User: The target is the SUKH-4 immunity protein: MGFDGEVWRVGAGEDSVGEIVIDEADFPWLSGRFTTGPGFAAVQDLFARELALLDEESWDEWESAYDEIRRHVSLSSPDGPVSEFLLHIEGDRAWFRWSDEPFEED

The starting nanobody, numbered sequentially along the chain, is: EVQLVESGGGVVQPGRSLRLSCAASGFTLGPDIMHWVRQAPGKGLEWIGNIWLSIYVDYNPSLKSLVTISRDDSTNTLYLQMNSLRAEDTAIYYCARTDYRGISEKYWGKGTLVTVSS

Co-folded model of the target and the binder:
């Protein structure tokens, strides 16, 4: 897949949270270097919290914390917004998966 | 030591179903991304699907109607259910693990052979 070098954008309403330049792919996951935008400070703690909850294997609390991210954060490919994504941001790295359709759940 | 051990392979008749297991040790499945991949004789690797947590599952679209991936955290085991098996499903089946912090490293099991033959 030719995703290398693509710029994906992370937003929160009208604010830019940051940009991801893709440098690694393992379908359906992409990762890259994350550069912060002016909106990052407002959501930084949400991303730190969801990762901490994953480390603790606190799945119900993680789901609630991640719903907050879904409500405030958007992800856009070079072709436009994606309808469904799971995004992690830590330091100068971000990694995510996405779908043009809602994720399947059991 | 991290280990992934696939089991459940063998000879099976066309049209039958088969469930493969991948027992993990040295780590908990937890938030890691777990994959199933296969390699038919003389072919490249073909991704079957992955599962993250118990509820986020992706499948190769060409296999989606034939397979189901699941996991059991209490036994630290990943499963692949395959239905309506065909001769072209003959392959070595591998499970693999990607650490959920980043996606650059994947650890592979040794594989289990499935032969679909009359």
């Amino acid at each position: 897949m030719g995703f290398d070098g693509e710029v994906w954008r992370v937003g929160a309403g009208e604010d830019s949270v940051g940009e991801i330049v893709i440098d690694e792919a393992d379908f359906p996951w992409l990762s890259g270097r994350f550069t912060t935008g002016p909106g990052f400070a407002a959501v930084q703690d949400l991303f730190a919290r969801e990762l901490a909850l994953l480390d603790e294997e606190s799945w119900d609390e993680w789901e609630s914390a991640y719903d907050e991210i879904r409500r405030h954060v958007s992800l856009s490919s070079p072709d436009g917004p994606v309808s469904e994504f799971l995004l992690h941001i830590e330091g100068d790295r971000a990694w995510f998966r996405w779908s043009d359709e809602p994720f399947e759940e059991d | 030591e991290v280990q992934l051990v696939e089991s459940g392979g063998g000879v099976v008749q066309p049209g039958r179903s088969l469930r493969l297991s991948c027992a993990a040790s040295g780590f908990t499945l937890g938030p890691d991304i777990m994959h199933w991949v296969r390699q038919a004789p003389g072919k490249g690797l073909e991704w079957i699907g992955n599962i993250w947590l118990s509820i986020y599952v992706d499948y190769n679209p060409s296999l989606k109607s034939l397979v189901t991936i699941s996991r059991d955290d209490s036994t630290n085991t990943l499963y692949l259910q395959m239905n309506s098996l065909r001769a072209e499903d003959t392959a070595i089946y591998y499970c693999a693990r990607t650490d959920y912090r980043g996606i650059s490293e994947k650890y592979w099991g040794k594989g289990t052979l499935v032969t679909v033959s009359s």

Advisor: All structures and binding effects here are computational predictions, not experimental measurements.

User: What's the effect of G102N+S104G on binding?

Advisor: Positive, by prediction. In the binder's CDR3, Gly102 only grazes target Trp95, and Asn102 has no steady partner. Position 104 brushes target Glu24 as either serine or glycine, while binder Ile103 loses target Leu30. These contacts don't explain the gain, but this design becomes the reference.

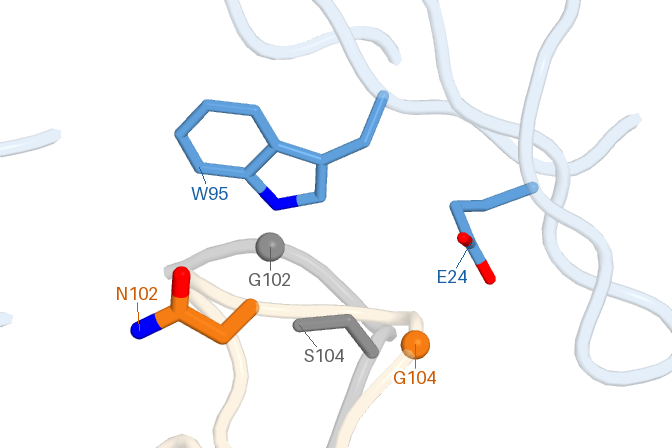
G102N+S104G near target Glu24 and Trp95, with old side chains gray, new ones orange and target residues blue. The close-ups each come from a single predicted structure, whose polar contacts are dashed; a bond that most other predictions lack is treated as absent in the text.

User: Does the W52F+I55T design bind less well than the reference?

Advisor: No, it is predicted to bind about as well. In CDR2, the smaller Phe52 ring keeps target Leu54, Trp62 and Leu86 but gives up Trp29 and His88. Binder position 55 stays at the fringe, near target Glu63 and Glu104. The remaining hydrophobic contact may suffice. Neither mutation is kept.

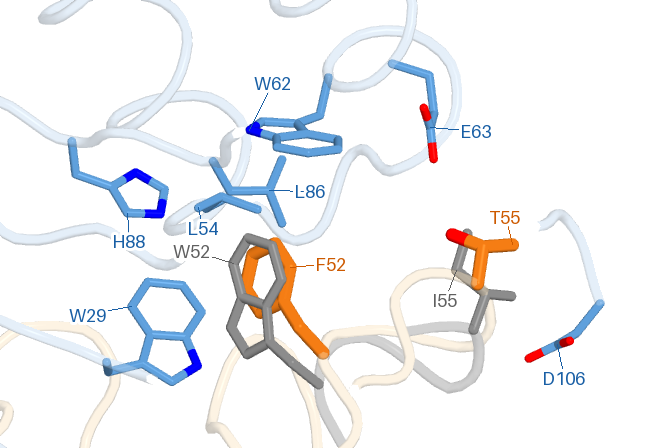
W52F+I55T with target Trp29, Leu54, Trp62, Glu63, Leu86 and His88.

User: Rate P31Y+K106Q as a change to binding.

Advisor: Harmful, most likely, and the prediction yields no reliable binding arrangement. In the reference, CDR1 Pro31 rests against target Leu54, and CDR3 Lys106 forms a salt bridge with target Asp26. Tyrosine may be too bulky, and glutamine removes the charge, but their effects can't be separated. The reference stands.

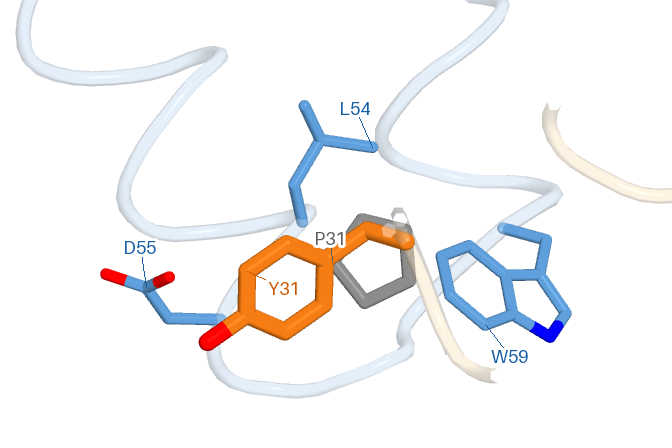
P31Y beside target Leu54, Asp55 and Trp59.

User: Claim: Y100E+I103P and the reference bind about equally. True or false?

Advisor: False; predicted binding is worse, so both CDR3 mutations are dropped. Glu100 keeps target Leu54 and the backbone hydrogen bond to Trp95, and meets Trp29, but bonds to His88 instead of Asp55. Pro103 retains target Trp29 and Trp95 while losing Asp26 and Ser31. The binder shifts, and its Trp52 leaves target Trp29 and Leu54. A negative charge near Asp55 or a proline-constrained loop could be responsible.

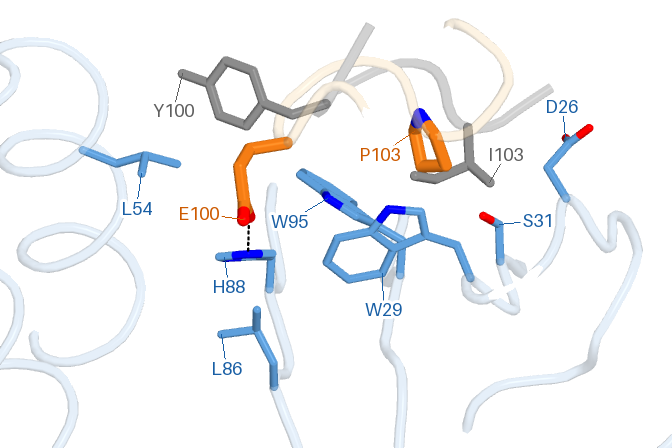
Y100E+I103P among target Asp26, Trp29, Ser31, Leu54, His88 and Trp95.

User: What does L53K+Y56I do to binding?

Advisor: Nothing much, by prediction. In CDR2, Leu53 lies against target Leu54, Trp59 and Trp62, whereas lysine holds only Trp59. Ile56 preserves tyrosine's contacts with target Leu86 and Phe103 and adds Arg97. Binder Pro31 and Trp52 also pick up target Trp59, perhaps offsetting the losses. The reference is unchanged.

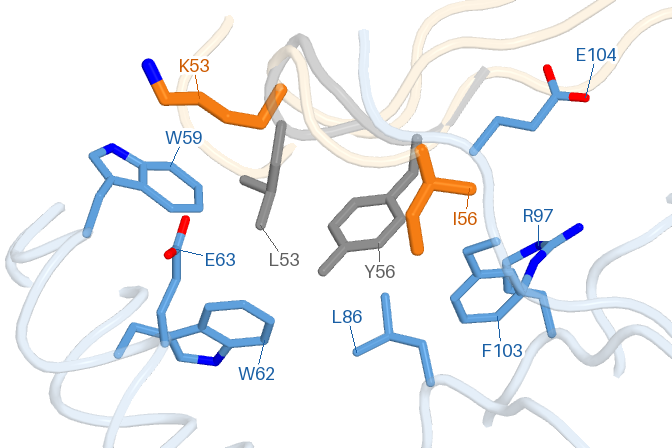
L53K+Y56I with target Trp59, Trp62, Leu86, Arg97 and Phe103.

User: Does I33W+I55T bind less well than the reference?

Advisor: No, it is predicted to bind better. CDR1 Ile33 touches only target Trp29; tryptophan, with its broad ring and NH donor, also reaches Trp95 and hydrogen-bonds to Asp26. Binder His35 and Thr98 gain contact with that aspartate too. Thr55 remains peripheral, so the contacts point toward Trp33, though it isn't tested alone. Both mutations enter the reference.

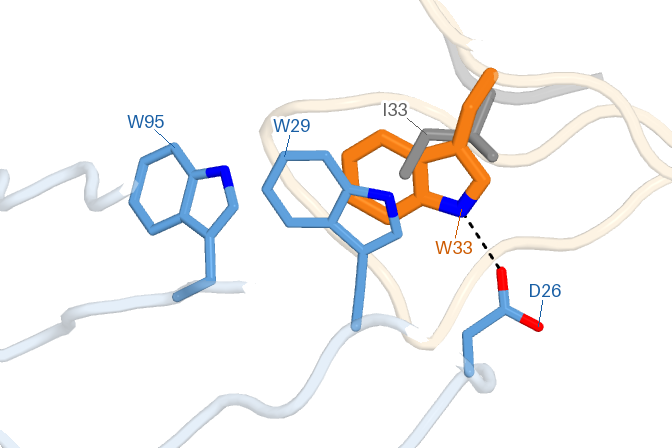
I33W beside target Asp26, Trp29 and Trp95.

User: How would you rate N102R+K106Y?

Advisor: Very harmful, according to the prediction. Arg102, like asparagine, finds no lasting partner. Tyr106 replaces the salt bridge to target Asp26 with a hydrogen bond and packing. Binder Trp33 and His35 lose their hydrogen bonds to Asp26, and Trp33 leaves target Trp95, suggesting a disturbed network around the aspartate. The design is set aside.

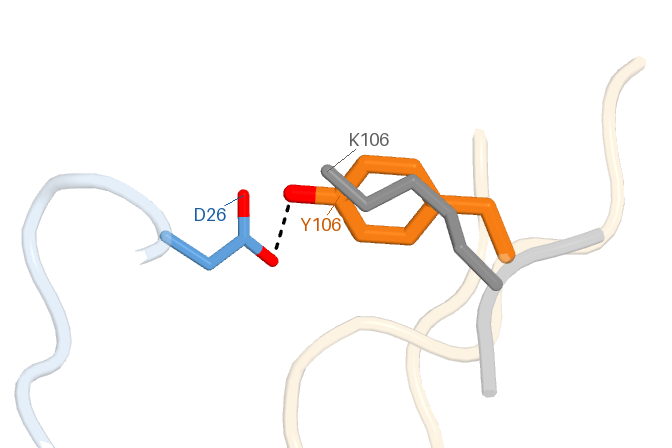
K106Y next to target Asp26.

User: True or false: T28R+I103N binds about as well as the reference.

Advisor: False; computed binding is far worse. CDR1 Thr28 hydrogen-bonds to target Glu57, while arginine makes no stable contact despite its complementary charge. Binder Ile103 lies along target Glu24, Ala25, Asp26, Leu30 and Ser31; Asn103 instead meets Trp29 and Trp95 and bonds to Ser31. Binder Trp33 and His35 again lose their bonds to target Asp26. A polar amide may cover these strands poorly, though either mutation could matter. Neither is kept.

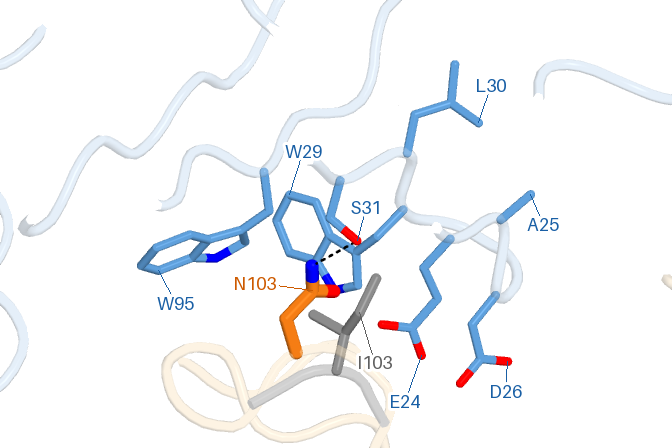
I103N with target Glu24, Ala25, Asp26, Trp29, Leu30, Ser31 and Trp95.

User: What's the effect of D58T+G104A?

Advisor: Positive, as modelled. CDR2 Thr58 stays against target Pro28 and exchanges aspartate's salt bridge with Arg97 for a hydrogen bond. Ala104 rests on target Glu24, where glycine makes a backbone hydrogen bond. Binder Tyr100 and Arg101 add packing against target Trp95 and Glu90, respectively. A closer fit may outweigh the lost charge pair. This is the new reference.

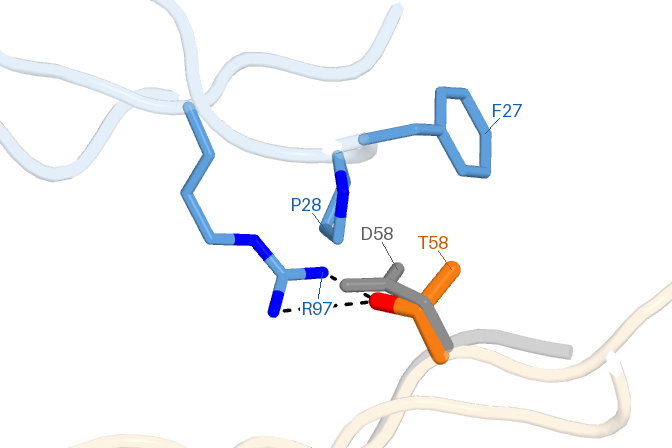
D58T near target Phe27, Pro28 and Arg97.

User: Does W33I+T58D+K106Y bind less well than that reference?

Advisor: No, predicted binding is about equal. Ile33 keeps target Trp29 but loses Asp26 and Trp95. Asp58 restores the salt bridge to target Arg97 and adds Phe27, while Tyr106 hydrogen-bonds to target Asp26 in place of lysine's salt bridge. Tyr106 may be easier to accommodate with a smaller residue at 33. The reference stays.

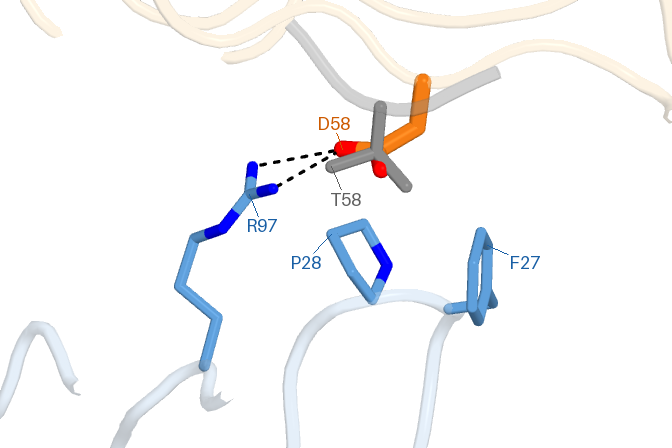
T58D with target Phe27, Pro28 and Arg97.

User: Rate W33I+Y100W for binding.

Advisor: Neutral, the prediction suggests. Ile33 again holds only target Trp29. Trp100 lacks tyrosine's hydrogen bond to target Asp55 but preserves packing with Leu51, Leu54 and Trp95, plus the backbone bond to Trp95. An aromatic ring may therefore matter more here than the hydroxyl. Neither mutation is adopted.

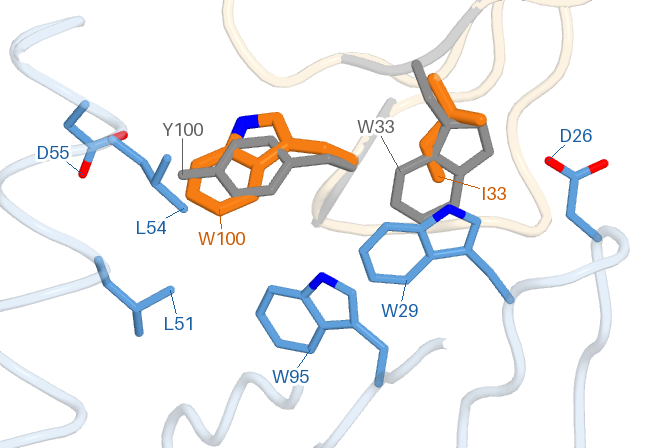
W33I+Y100W among target Asp26, Trp29, Leu51, Leu54, Asp55 and Trp95.

User: Claim: W33I+T55I+T58D matches the reference. True or false?

Advisor: False; it is expected to bind far worse and is dropped. Ile33 gives up target Asp26 and Trp95, Ile55 remains marginal, and Asp58 pairs with target Arg97. Binder Tyr100 also loses its packing against target Trp95. The roughly neutral W33I+T58D+K106Y design differs only in having Thr55 and Tyr106, so one or both seem to matter, although the contacts hardly explain so large a drop.

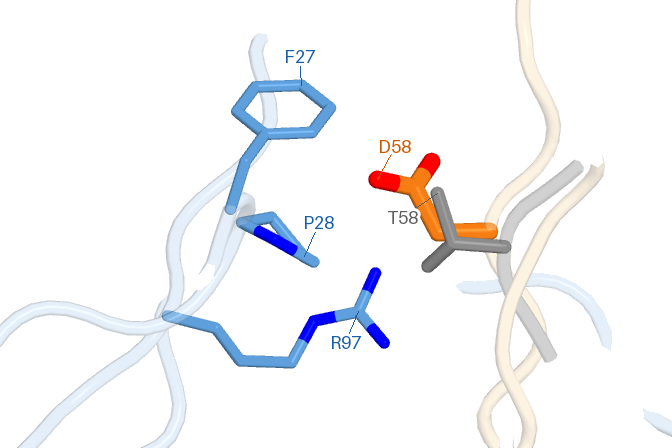
T58D beside target Phe27, Pro28 and Arg97.

User: Briefly, what's the effect of W33I+W52F+T98N?

Advisor: Strongly negative, by prediction. Ile33 loses target Asp26 and Trp95, and Phe52 loses target Trp29 and His88. CDR3 Thr98 hydrogen-bonds to target Asp26, whereas Asn98 merely skims Pro28 and Trp29. Binder His35 lets go of the aspartate as well. Ile33 and Phe52 are each tolerated elsewhere, which casts suspicion on Asn98 or the accumulated losses. The reference holds.

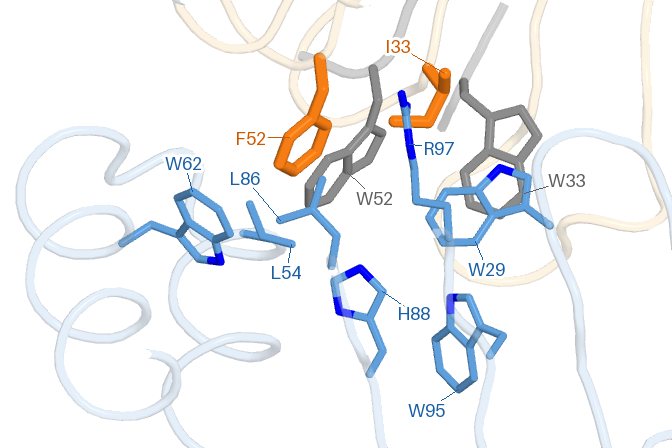
W33I+W52F with target Trp29, Leu54, Trp62, Leu86, His88 and Trp95.

User: Does W33Y+Y100N+R101Y bind less well than the reference?

Advisor: Yes, far less well in the prediction, which cannot place the binder with confidence. In the reference, CDR3 Arg101 forms salt bridges with target Asp55 and Glu90, and binder Trp33, Tyr100 and Arg101 all lean on target Trp95. Removing the charge at 101 and the ring at 100 plausibly undermines this patch, but no single mutation can be blamed. None is kept.

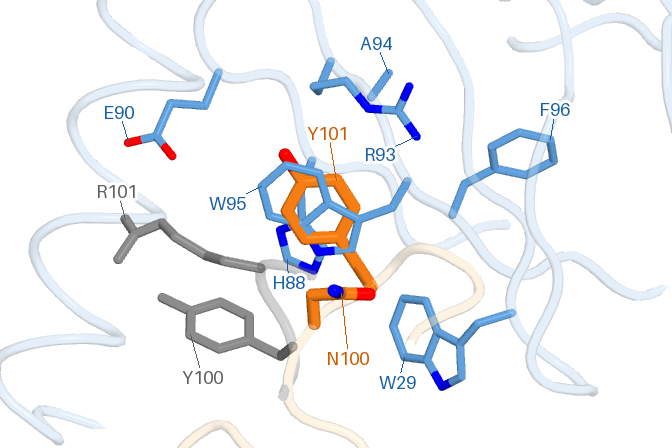
Y100N+R101Y overlaid on the reference's pose, near target Trp29, His88, Glu90 and Trp95.

User: Rate T58I+A104V as a modification.

Advisor: Most likely harmful, with a large predicted loss. Ile58 touches target Arg97 but has no hydroxyl to bond with it, and loses Pro28. Val104 sits against target Glu24 as alanine does. Binder Tyr56 loses a hydrogen bond to target Arg70, and Tyr100 its packing with target Trp95. The missing hydroxyl or extra bulk at either site may be the cause. The reference remains.

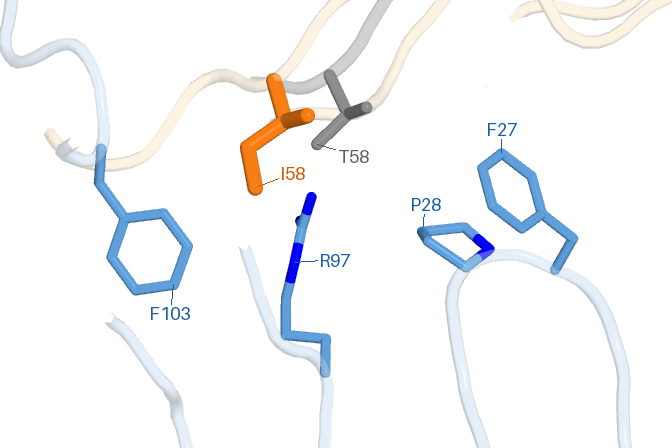
T58I near target Phe27, Pro28, Arg97 and Phe103.

User: Claim: W33I+A104G+K106Y and the reference bind about equally. True or false?

Advisor: False; it is predicted to bind better and becomes the reference. Ile33 keeps only target Trp29, Gly104 makes glancing contact with target Glu24 and Asp26, and Tyr106 lies against Asp26 with a hydrogen bond replacing the salt bridge. Binder His35 loses that aspartate, but Asn50 bonds to the backbone of target Phe27 and Ile103 gains target Trp29. The design differs from W33I+T58D+K106Y only by Thr58 and Gly104, suggesting that one or both help in this setting.

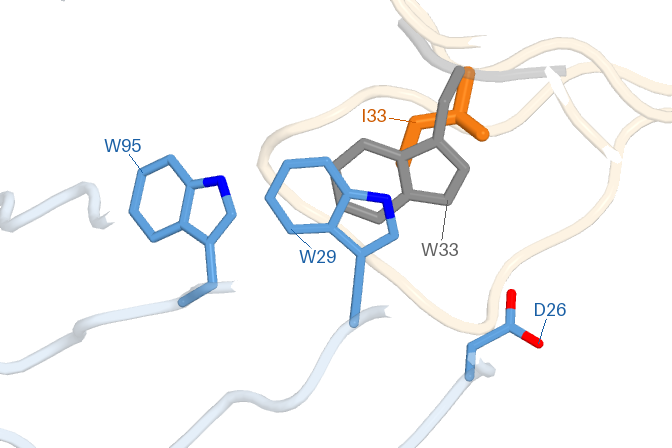
W33I with target Asp26, Trp29 and Trp95.

User: Which design is best overall?

Advisor: This last one, which carries I55T+D58T+G102N+S104G+K106Y relative to the start. It is predicted to bind far better than the starting nanobody, with a confidently modelled interface.

Its sequence is: EVQLVESGGGVVQPGRSLRLSCAASGFTLGPDIMHWVRQAPGKGLEWIGNIWLSTYVTYNPSLKSLVTISRDDSTNTLYLQMNSLRAEDTAIYYCARTDYRNIGEYYWGKGTLVTVSS

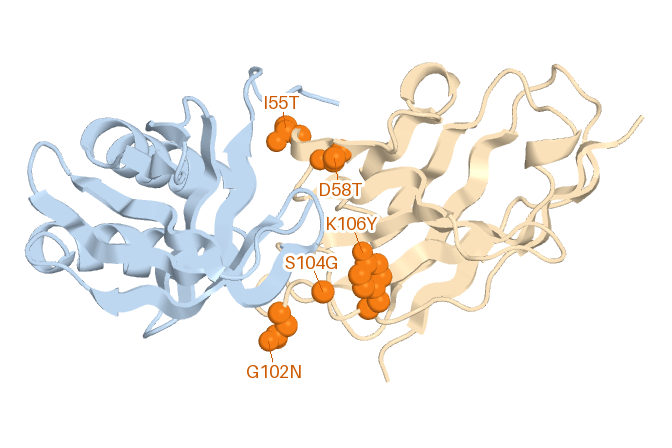
The final complex, with the target pale blue, the binder pale orange and side chains that differ from the start as orange spheres.

User: What does this target want from a binder?

Advisor: The predictions favor an aromatic residue at binder position 52 against target Leu54, Trp62 and Leu86, and another at 100 against target Leu51, Leu54 and Trp95. Binder Arg101 supplies positive charge for target Asp55 and Glu90, and Ile103 gives nonpolar cover to the target's strands. At the edges, the best design keeps binder Thr28 and Pro31, while 53 and 56 tolerate some change.

They also favor a small hydrogen-bonding threonine at 58 facing target Arg97, and glycine or alanine at 104. Around target Asp26, choices appear coupled: the higher-ranked designs keep binder Thr98 and pair Trp33 with Lys106, or Ile33 with Tyr106.

Because the mutations come in groups, the warnings are inferences: avoid Trp33 together with Tyr106, added bulk at 31 or 104, isoleucine at 58, nonaromatic polar residues at 100, losing the charge at 101, and proline or asparagine at 103.